Designing a minibinder against a ferredoxin-type protein

The surface our binder covers is a short helix and its flanking loops, where a phenylalanine, two valines and a leucine lie exposed among positively charged side chains. It belongs to a 4Fe-4S ferredoxin-type domain-containing protein from Pseudomonadota.

Here is the target: MPQIDRNRCEGKDDCVRVCPYQVFEVRRMDAEDFSELSFKGKVKAVLHGRMTAYTPAADACRACGLCVTACPEDAIRLVKNPARQAQPAATE

And here is the 88-residue starting minibinder: PQPILEIIEEILRLILRRLRRREEEEEDIDELIEAIEYFIRYLERIARHRRSDGSDAAVVRIIRSIIRFLRSILRRLRRRRRRRLRAR

This is the structural model for those sequences.
Amino acid sequence: MPQIDRNRCEGKDDCVRVCPYQVFEVRRMDAEDFSELSFKGKVKAVLHGRMTAYTPAADACRACGLCVTACPEDAIRLVKNPARQAQPAATE
Amino acid sequence: PQPILEIIEEILRLILRRLRRREEEEEDIDELIEAIEYFIRYLERIARHRRSDGSDAAVVRIIRSIIRFLRSILRRLRRRRRRRLRAR
């Protein structure tokens, strides 16, 4: 499953564009995620409109690696999937 | 909204607040230096773009003043870091 380094992520949509399984969503960063950024990370986030990538469909990931190579900030790495859903249950 | 000056003001407030809290503390001075360097590079890009575009000269002058201020802060922080390293 993909893991995102939010201090590196600049909220670009390269991962969204290349993922064939629609794992990623780029949206405004949650306040809790912003508070956990390093000082440099906070400055970068403000400059980029506080946008970051999330993985709401992480369980659909097939570890193809397209997102890792496509990210211009090298913010994404693939980590071992412990066979659990990474996304919380959501009501649609 | 997205006016560039509002974004700059927000970042300046972050930096100045951090400087007030850390004046007597030297923790993470490298990260503060890196953040200010990143912001200066961003401001320099904007100033070049607006100058070549023929955009508002007053905004460019404001941006250049901010860059000079940030560079003076960088010089102080770099000296402080050097003194700490030499004391070892």
């Amino acid at each position: 499953m993909p893991q995102i380094d939010r201090n590196r992520c600049e909220g670009k949509d390269d991962c969204v564009r290349v993922c064939p399984y629609q794992v990623f969503e780029v949206r405004r960063m949650d306040a809790e995620d912003f508070s956990e950024l390093s000082f440099k990370g906070k400055v970068k986030a403000v400059l980029h409109g506080r946008m970051t990538a999330y993985t709401p469909a992480a369980d659909a990931c097939r570890a193809c690696g397209l997102c890792v190579t496509a990210c211009p900030e090298d913010a994404i790495r693939l980590v071992k999937n412990p066979a659990r859903q990474a996304q919380p249950a959501a009501t649609e | 909204p997205q006016p560039i000056l509002e974004i700059i003001e927000e970042i300046l407030r972050l930096i100045l607040r951090r400087l007030r809290r850390r004046e007597e503390e030297e923790e993470d001075i490298d990260e503060l230096i890196e953040a200010i360097e990143y912001f200066i590079r961003y401001l320099e890009r904007i100033a070049r773009h607006r100058r070549s575009d023929g955009s508002d000269a007053a905004v460019v002058r404001i941006i250049r003043s901010i860059i000079r201020f940030l560079r003076s802060i960088l010089r102080r922080l770099r000296r402080r870091r050097r003194r700490r390293l030499r004391a070892r």

Every structure here, and the effect of every sequence change, comes from a computed prediction rather than a measurement.

On the binder's first helix, I7, E10 and I11 cover the patch formed by target V43, V46, L47 and R50, while I15 and R18 meet target F39. On its second helix, E31, L32 and A35 gather around target S38, F39 and K40, and the binder's Y38, F39 and Y42 rest on target L47. Notice that each chain has an F39. In every round, a script makes replacements in the best sequence so far, which we'll call the working design.

Round 1. We begin with I7T/R22P/A35G. Binder I7 touches target L47, A35 lies against target F39 and K40, and R22, in a loop, has no lasting contact. By the model's reckoning, this variant is a stronger binder than the start, and it becomes the working design. T7 reaches both target V46 and L47, G35 only grazes the surface, and binder E31 loses its packing against target F39. Proline may stiffen the loop, but we can't assign the gain to any one replacement.

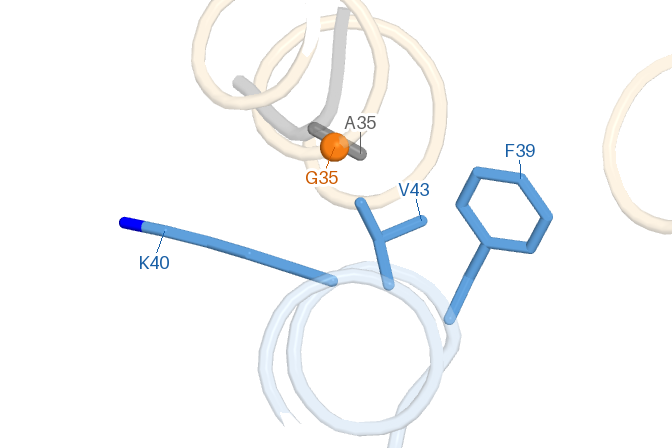
A35G beside target F39, K40 and V43, with the old side chain gray, the new residue orange and the target's residues blue. In every panel, a dashed line is a polar contact in that particular model; the text follows the consensus of the predictions, so the two can differ.

Round 2. Next is I11Q/E31P/E34R. I11 sits on target V43, V46 and L47, E31 hydrogen-bonds to target S38 and the K40 backbone, and E34 forms a salt bridge with that same lysine. We'd expect binding to be far weaker than the working design's. No reliable bound arrangement emerges. Plausibly, glutamine is too polar for the hydrophobic patch, proline disturbs the second helix, and arginine repels the lysine.

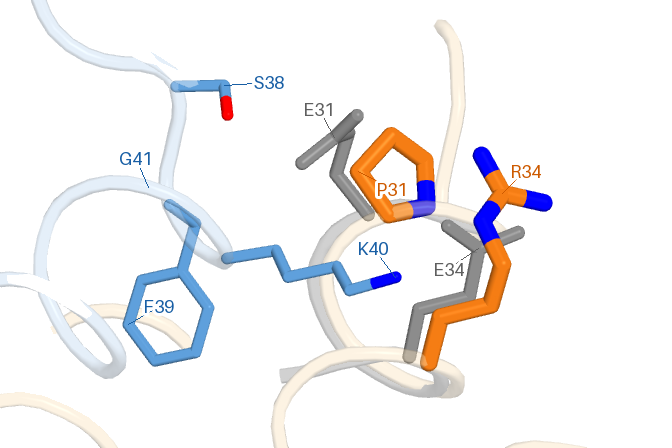
E31P and E34R, overlaid on the earlier pose, with target S38, F39, K40 and G41.

Round 3. The change is E10Q/L14F/F39Y. Binder E10 touches target V46 and pairs with R50, L14 skims target F39, K42 and V46, and binder F39 leans on target L47. The predicted effect on the binder's hold: much looser. Its placement becomes uncertain, perhaps because glutamine gives up the salt bridge, or because the added ring or hydroxyl fits poorly.

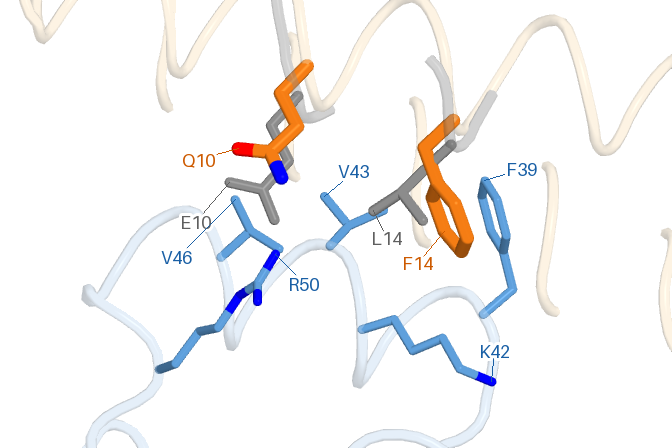
L14F and E10Q with target F39, K42, V43, V46 and R50.

Round 4. Now consider E10F/R18I/E31V. The binder's two glutamates make polar contacts at opposite ends of the target helix, and R18 lies against target F39. This is likely a large setback. The variant has no trustworthy position on the target. Hydrophobic side chains can't reproduce the glutamates' salt bridge and hydrogen bonds, which may be what keeps the helices aligned.

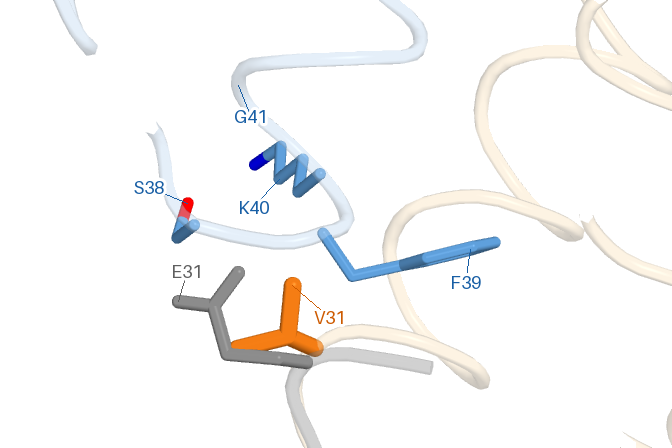
E31V, placed on the earlier pose, near target S38, F39, K40 and G41.

Round 5. In I15R/R18I/L32K, all three original side chains press on target F39. Built from the working design, the variant is predicted to be much the weaker binder. We can't say with confidence where it sits. Trading isoleucine and leucine for charged residues probably spoils the hydrophobic shelter around the target's ring.

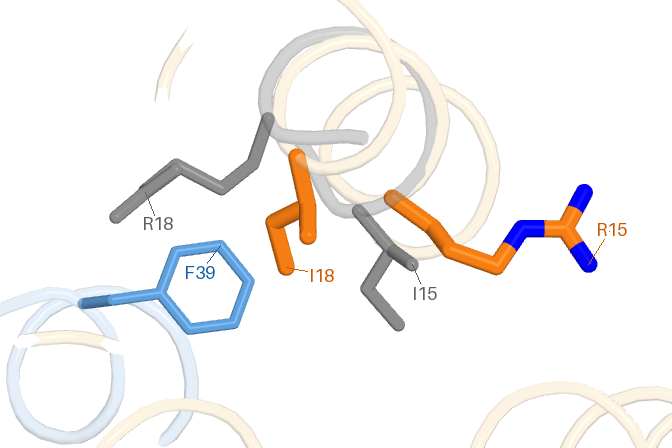
R18I and I15R, superimposed on the earlier pose, around target F39.

Round 6. With E10Q/L14R/F39Y we return to binder E10, paired with target R50, binder L14, brushing target F39, K42 and V46, and binder F39, on target L47. The computed hold on the target is far weaker. No dependable complex forms in the model. Arginine could repel target K42, but E10Q and F39Y also appear in round 3, so either might account for both results.

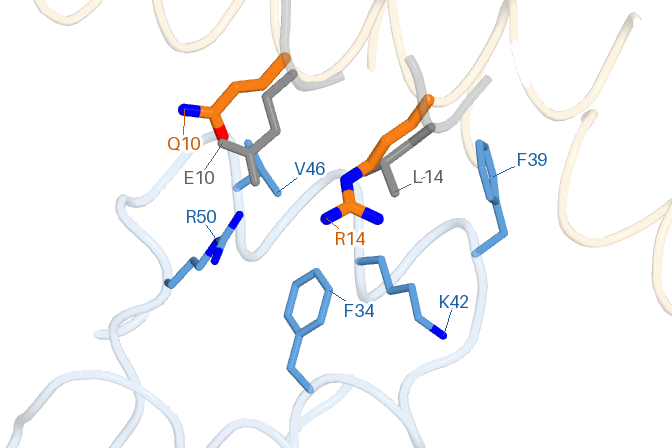
L14R and E10Q with target F34, F39, K42, V46 and R50.

Round 7. E31T/G35E/Y38V runs along the second helix. E31 bonds to target S38 and K40, G35 lies lightly over target F39, K40 and V43, and Y38 touches target K44 and L47 while hydrogen-bonding to H48. The model reckons this a far weaker binder than the working design. Its docking is unresolved. Glutamate may not fit where glycine sits, and threonine and valine may fall short of the old partners.

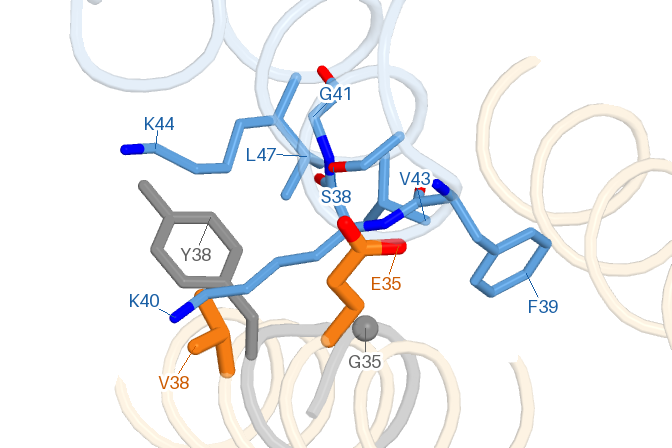
Y38V and G35E, overlaid on the earlier pose, with target F39, K40, V43, K44 and L47.

Round 8. On the first helix we have T7F/I11L/R18L. T7 contacts target V46 and L47, I11 contacts those and V43, and R18 meets target F39. We'd expect much weaker binding than the working design's. Yet the new side chains keep all those partners, F7 adds target G49, and binder L14 settles onto target F39, although E31 stops packing against target S38. These contacts don't explain so large a drop.

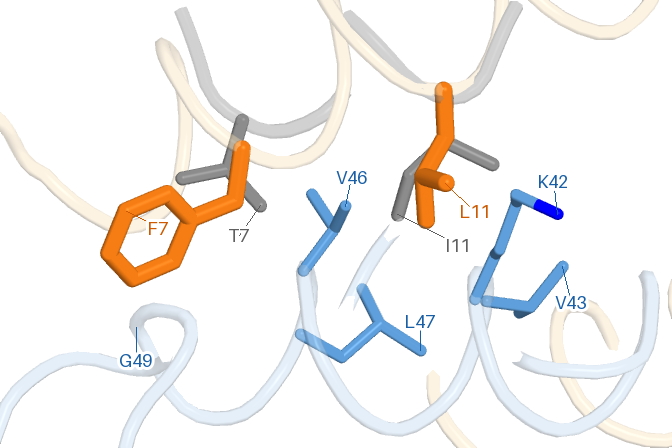
I11L and T7F with target K42, V43, V46, L47 and G49.

Round 9. Here the change is E10D/L14A/Y38F. Binder E10 bridges to target R50, L14 is in glancing contact, and Y38 hydrogen-bonds to target H48. The modelled effect on the hold: far looser. No convincing binding mode appears. Each replacement trims something, so the cost may lie in the acid's shorter reach, the lost hydrophobic bulk or the missing hydroxyl.

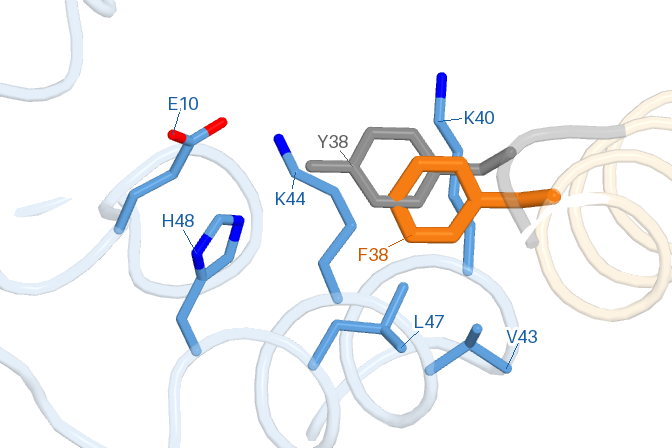
Y38F among the target's E10, K40, V43, K44, L47 and H48.

Round 10. Take T7I/E10D/E31K, where T7 rests on target V46 and L47, binder E10 pairs with target R50, and E31 bonds to target S38 and K40. It is likely a major setback. I7 keeps the threonine's partners, and binder L14 gains packing on target K42, but D10 and K31 hardly reach the target. Their predecessors' salt bridge and hydrogen bonds are gone, which suggests that length matters at position 10, charge at 31, or both.

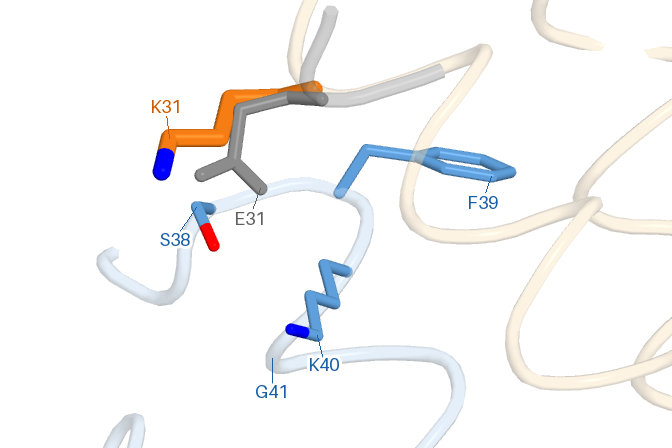
E31K beside target S38, F39, K40 and G41.

Round 11. L14Y/E31R/L32Y centres on target F39, which L14 grazes and L32 presses against, while E31 bonds to the residues on either side. Compared with the working design, this is predicted to be the weaker binder by far. The model can't place it reliably. Two tyrosines may crowd the ring, and arginine seems ill suited to the neighbourhood of target K40.

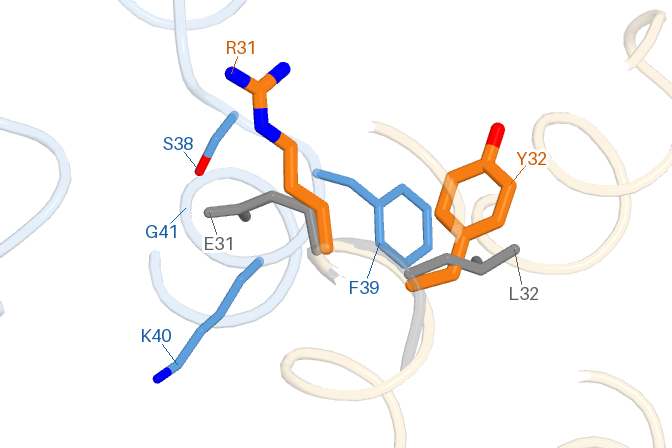
E31R and L32Y, set on the earlier pose, with target S38, F39, K40 and G41.

Round 12. E10Y/E31K/L32A replaces the binder's partners for target R50, for target S38 and K40, and for target F39, respectively. In this variant, the predicted hold is much weaker. We get no credible bound structure. A reasonable reading is that both acidic anchors are lost, while alanine leaves the target's phenylalanine less covered.

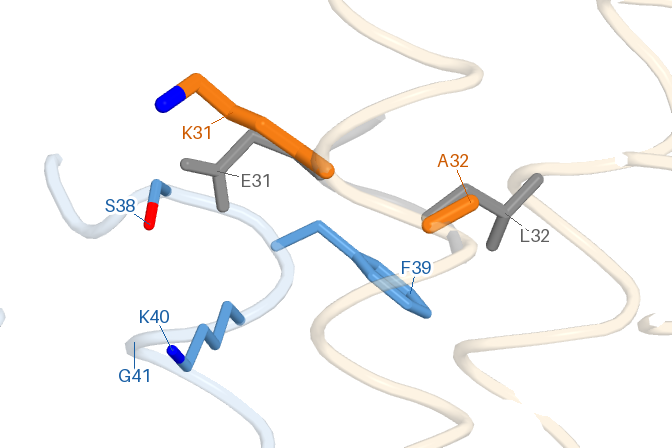
E31K and L32A near target S38, F39, K40 and G41.

Round 13. Now we come to L14M/E31D/I63M. L14 skims target F39, K42 and V46, E31 bonds to target S38 and the K40 backbone, and I63, on the third helix, has no regular contact. By the model's reckoning, the variant is a stronger binder, and it becomes the working design. M14 nestles against target F39, K42 and V43, while M63 stays out of the interface. D31 gives up the hydrogen bond to target S38, but lies against S38 and F39 and bonds to the backbone of both F39 and K40. Flexible methionine may fill a gap, and aspartate is well shaped to cap the free amide groups at the start of a helix, though their contributions aren't separated.

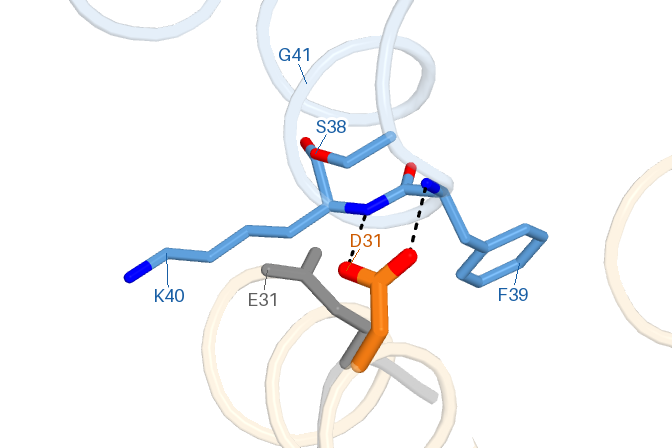
E31D with target S38, F39, K40 and G41.

Round 14. P1S/E25T/E26V alters two binder loop residues and one early in the second helix, none in steady touch with the target. We'd expect binding to be stronger than the working design's, so all three replacements carry forward. The new residues make no lasting contact either. Contacts don't account for this gain, which might arise within the binder's own fold.

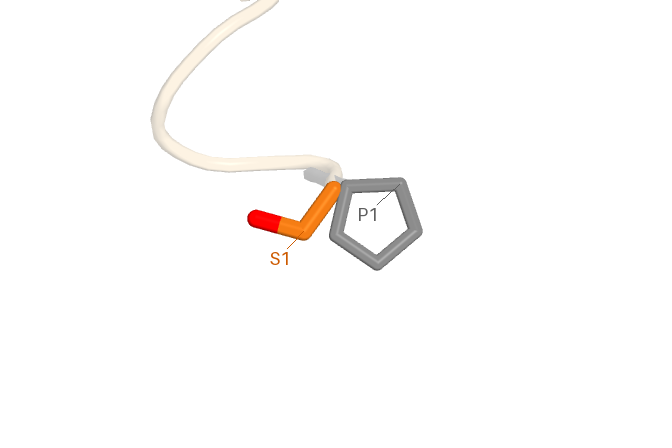
P1S, with no target residue near enough to be drawn.

Round 15. The change is R18I/L32F/G35Y. R18 and L32 flank target F39, and G35 just brushes target F39, K40 and V43. The expected effect on the hold: much looser. The binder's position is now in doubt. Tyrosine may be too bulky where the helices approach, as glutamate may be in round 7, but the other two replacements could also be responsible.

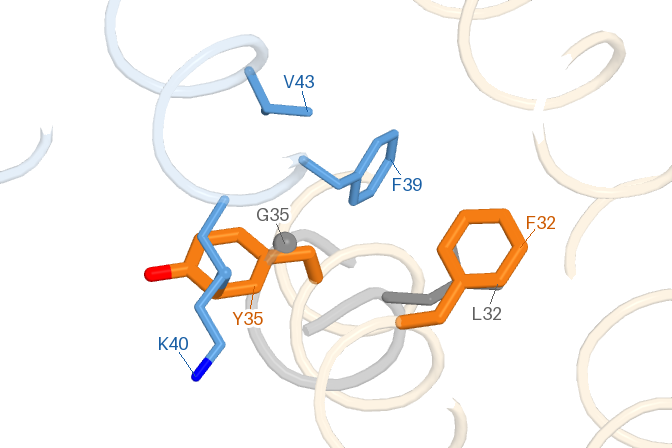
G35Y and L32F with target F39, K40 and V43.

Round 16. In R18K/D31I/E34S, R18 starts out on target F39, D31 bonds to the backbone of target F39 and K40, and E34 leans on that lysine. This is likely a large setback. No clear bound arrangement results. Isoleucine's side chain can't accept hydrogen bonds, and removing two acids probably reduces attraction to this positive surface.

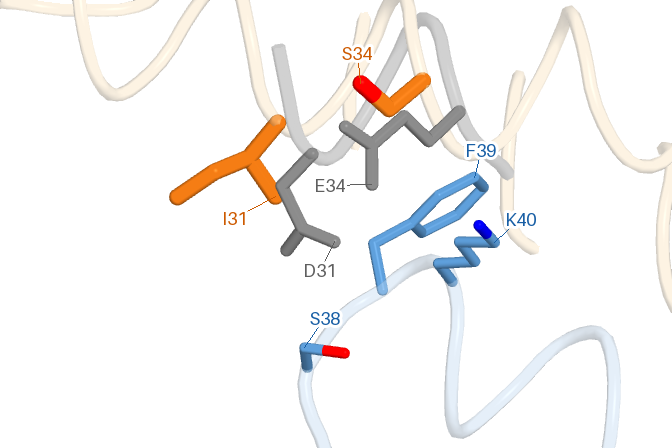
D31I and E34S beside target S38, F39 and K40.

Round 17. Consider E9A/I11V/I29L. I11 covers target V43, V46 and L47, whereas E9 and I29, on the first and second helices, have no consistent contact. Toward the target, the variant is predicted to be neither appreciably stronger nor weaker, so the working design stays. V11 keeps the same partners, suggesting that a smaller branched hydrophobic residue suffices here.

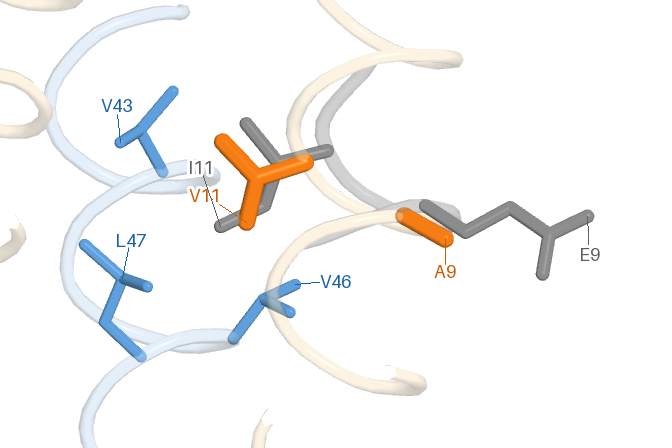
I11V and E9A with target V43, V46 and L47.

The best design overall combines rounds 1, 13 and 14, giving P1S/I7T/L14M/R22P/E25T/E26V/E31D/A35G/I63M. Its interface is confidently modelled, and it is predicted to bind far more strongly than the start.

Its sequence is: SQPILETIEEILRMILRRLRRPEETVEDIDDLIEGIEYFIRYLERIARHRRSDGSDAAVVRIMRSIIRFLRSILRRLRRRRRRRLRAR

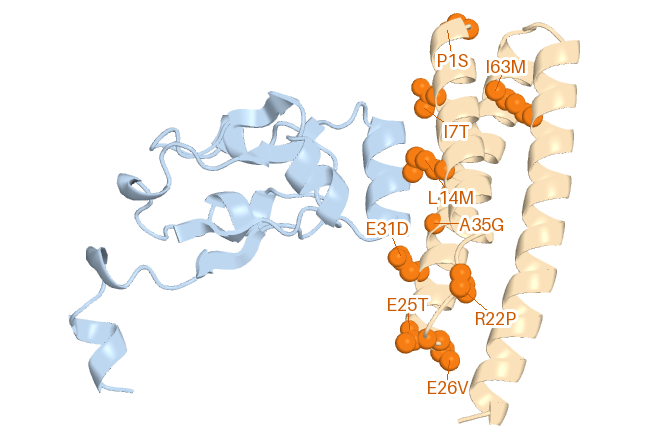
The final complex, with the target pale blue, the binder pale orange and side chains that differ from the start as orange spheres.

So what does this target want? The predictions favor a hydrophobic centre with an acid at each end. Binder M14, I15, R18 and L32 surround target F39. Isoleucine or valine at binder position 11 covers target V43, V46 and L47, with T7 alongside. The binder's aromatic Y38, F39 and Y42 close over target L47, and Y38 also hydrogen-bonds to target H48. At one end, glutamate at binder position 10 reaches target R50. At the other, an acid at position 31, aspartate in the best design, bonds to the backbone where the target helix begins, while binder E34 lies against target K40.

Because replacements always come in threes, the cautions are inferences. The predictions disfavor shortening or neutralizing binder E10, removing the acid at 31, putting bulk at 35, replacing R18 or Y38, and swapping the hydrophobic contacts for polar or charged ones. They favor keeping position 35 small and both acids in place, with a flexible nonpolar side chain at 14.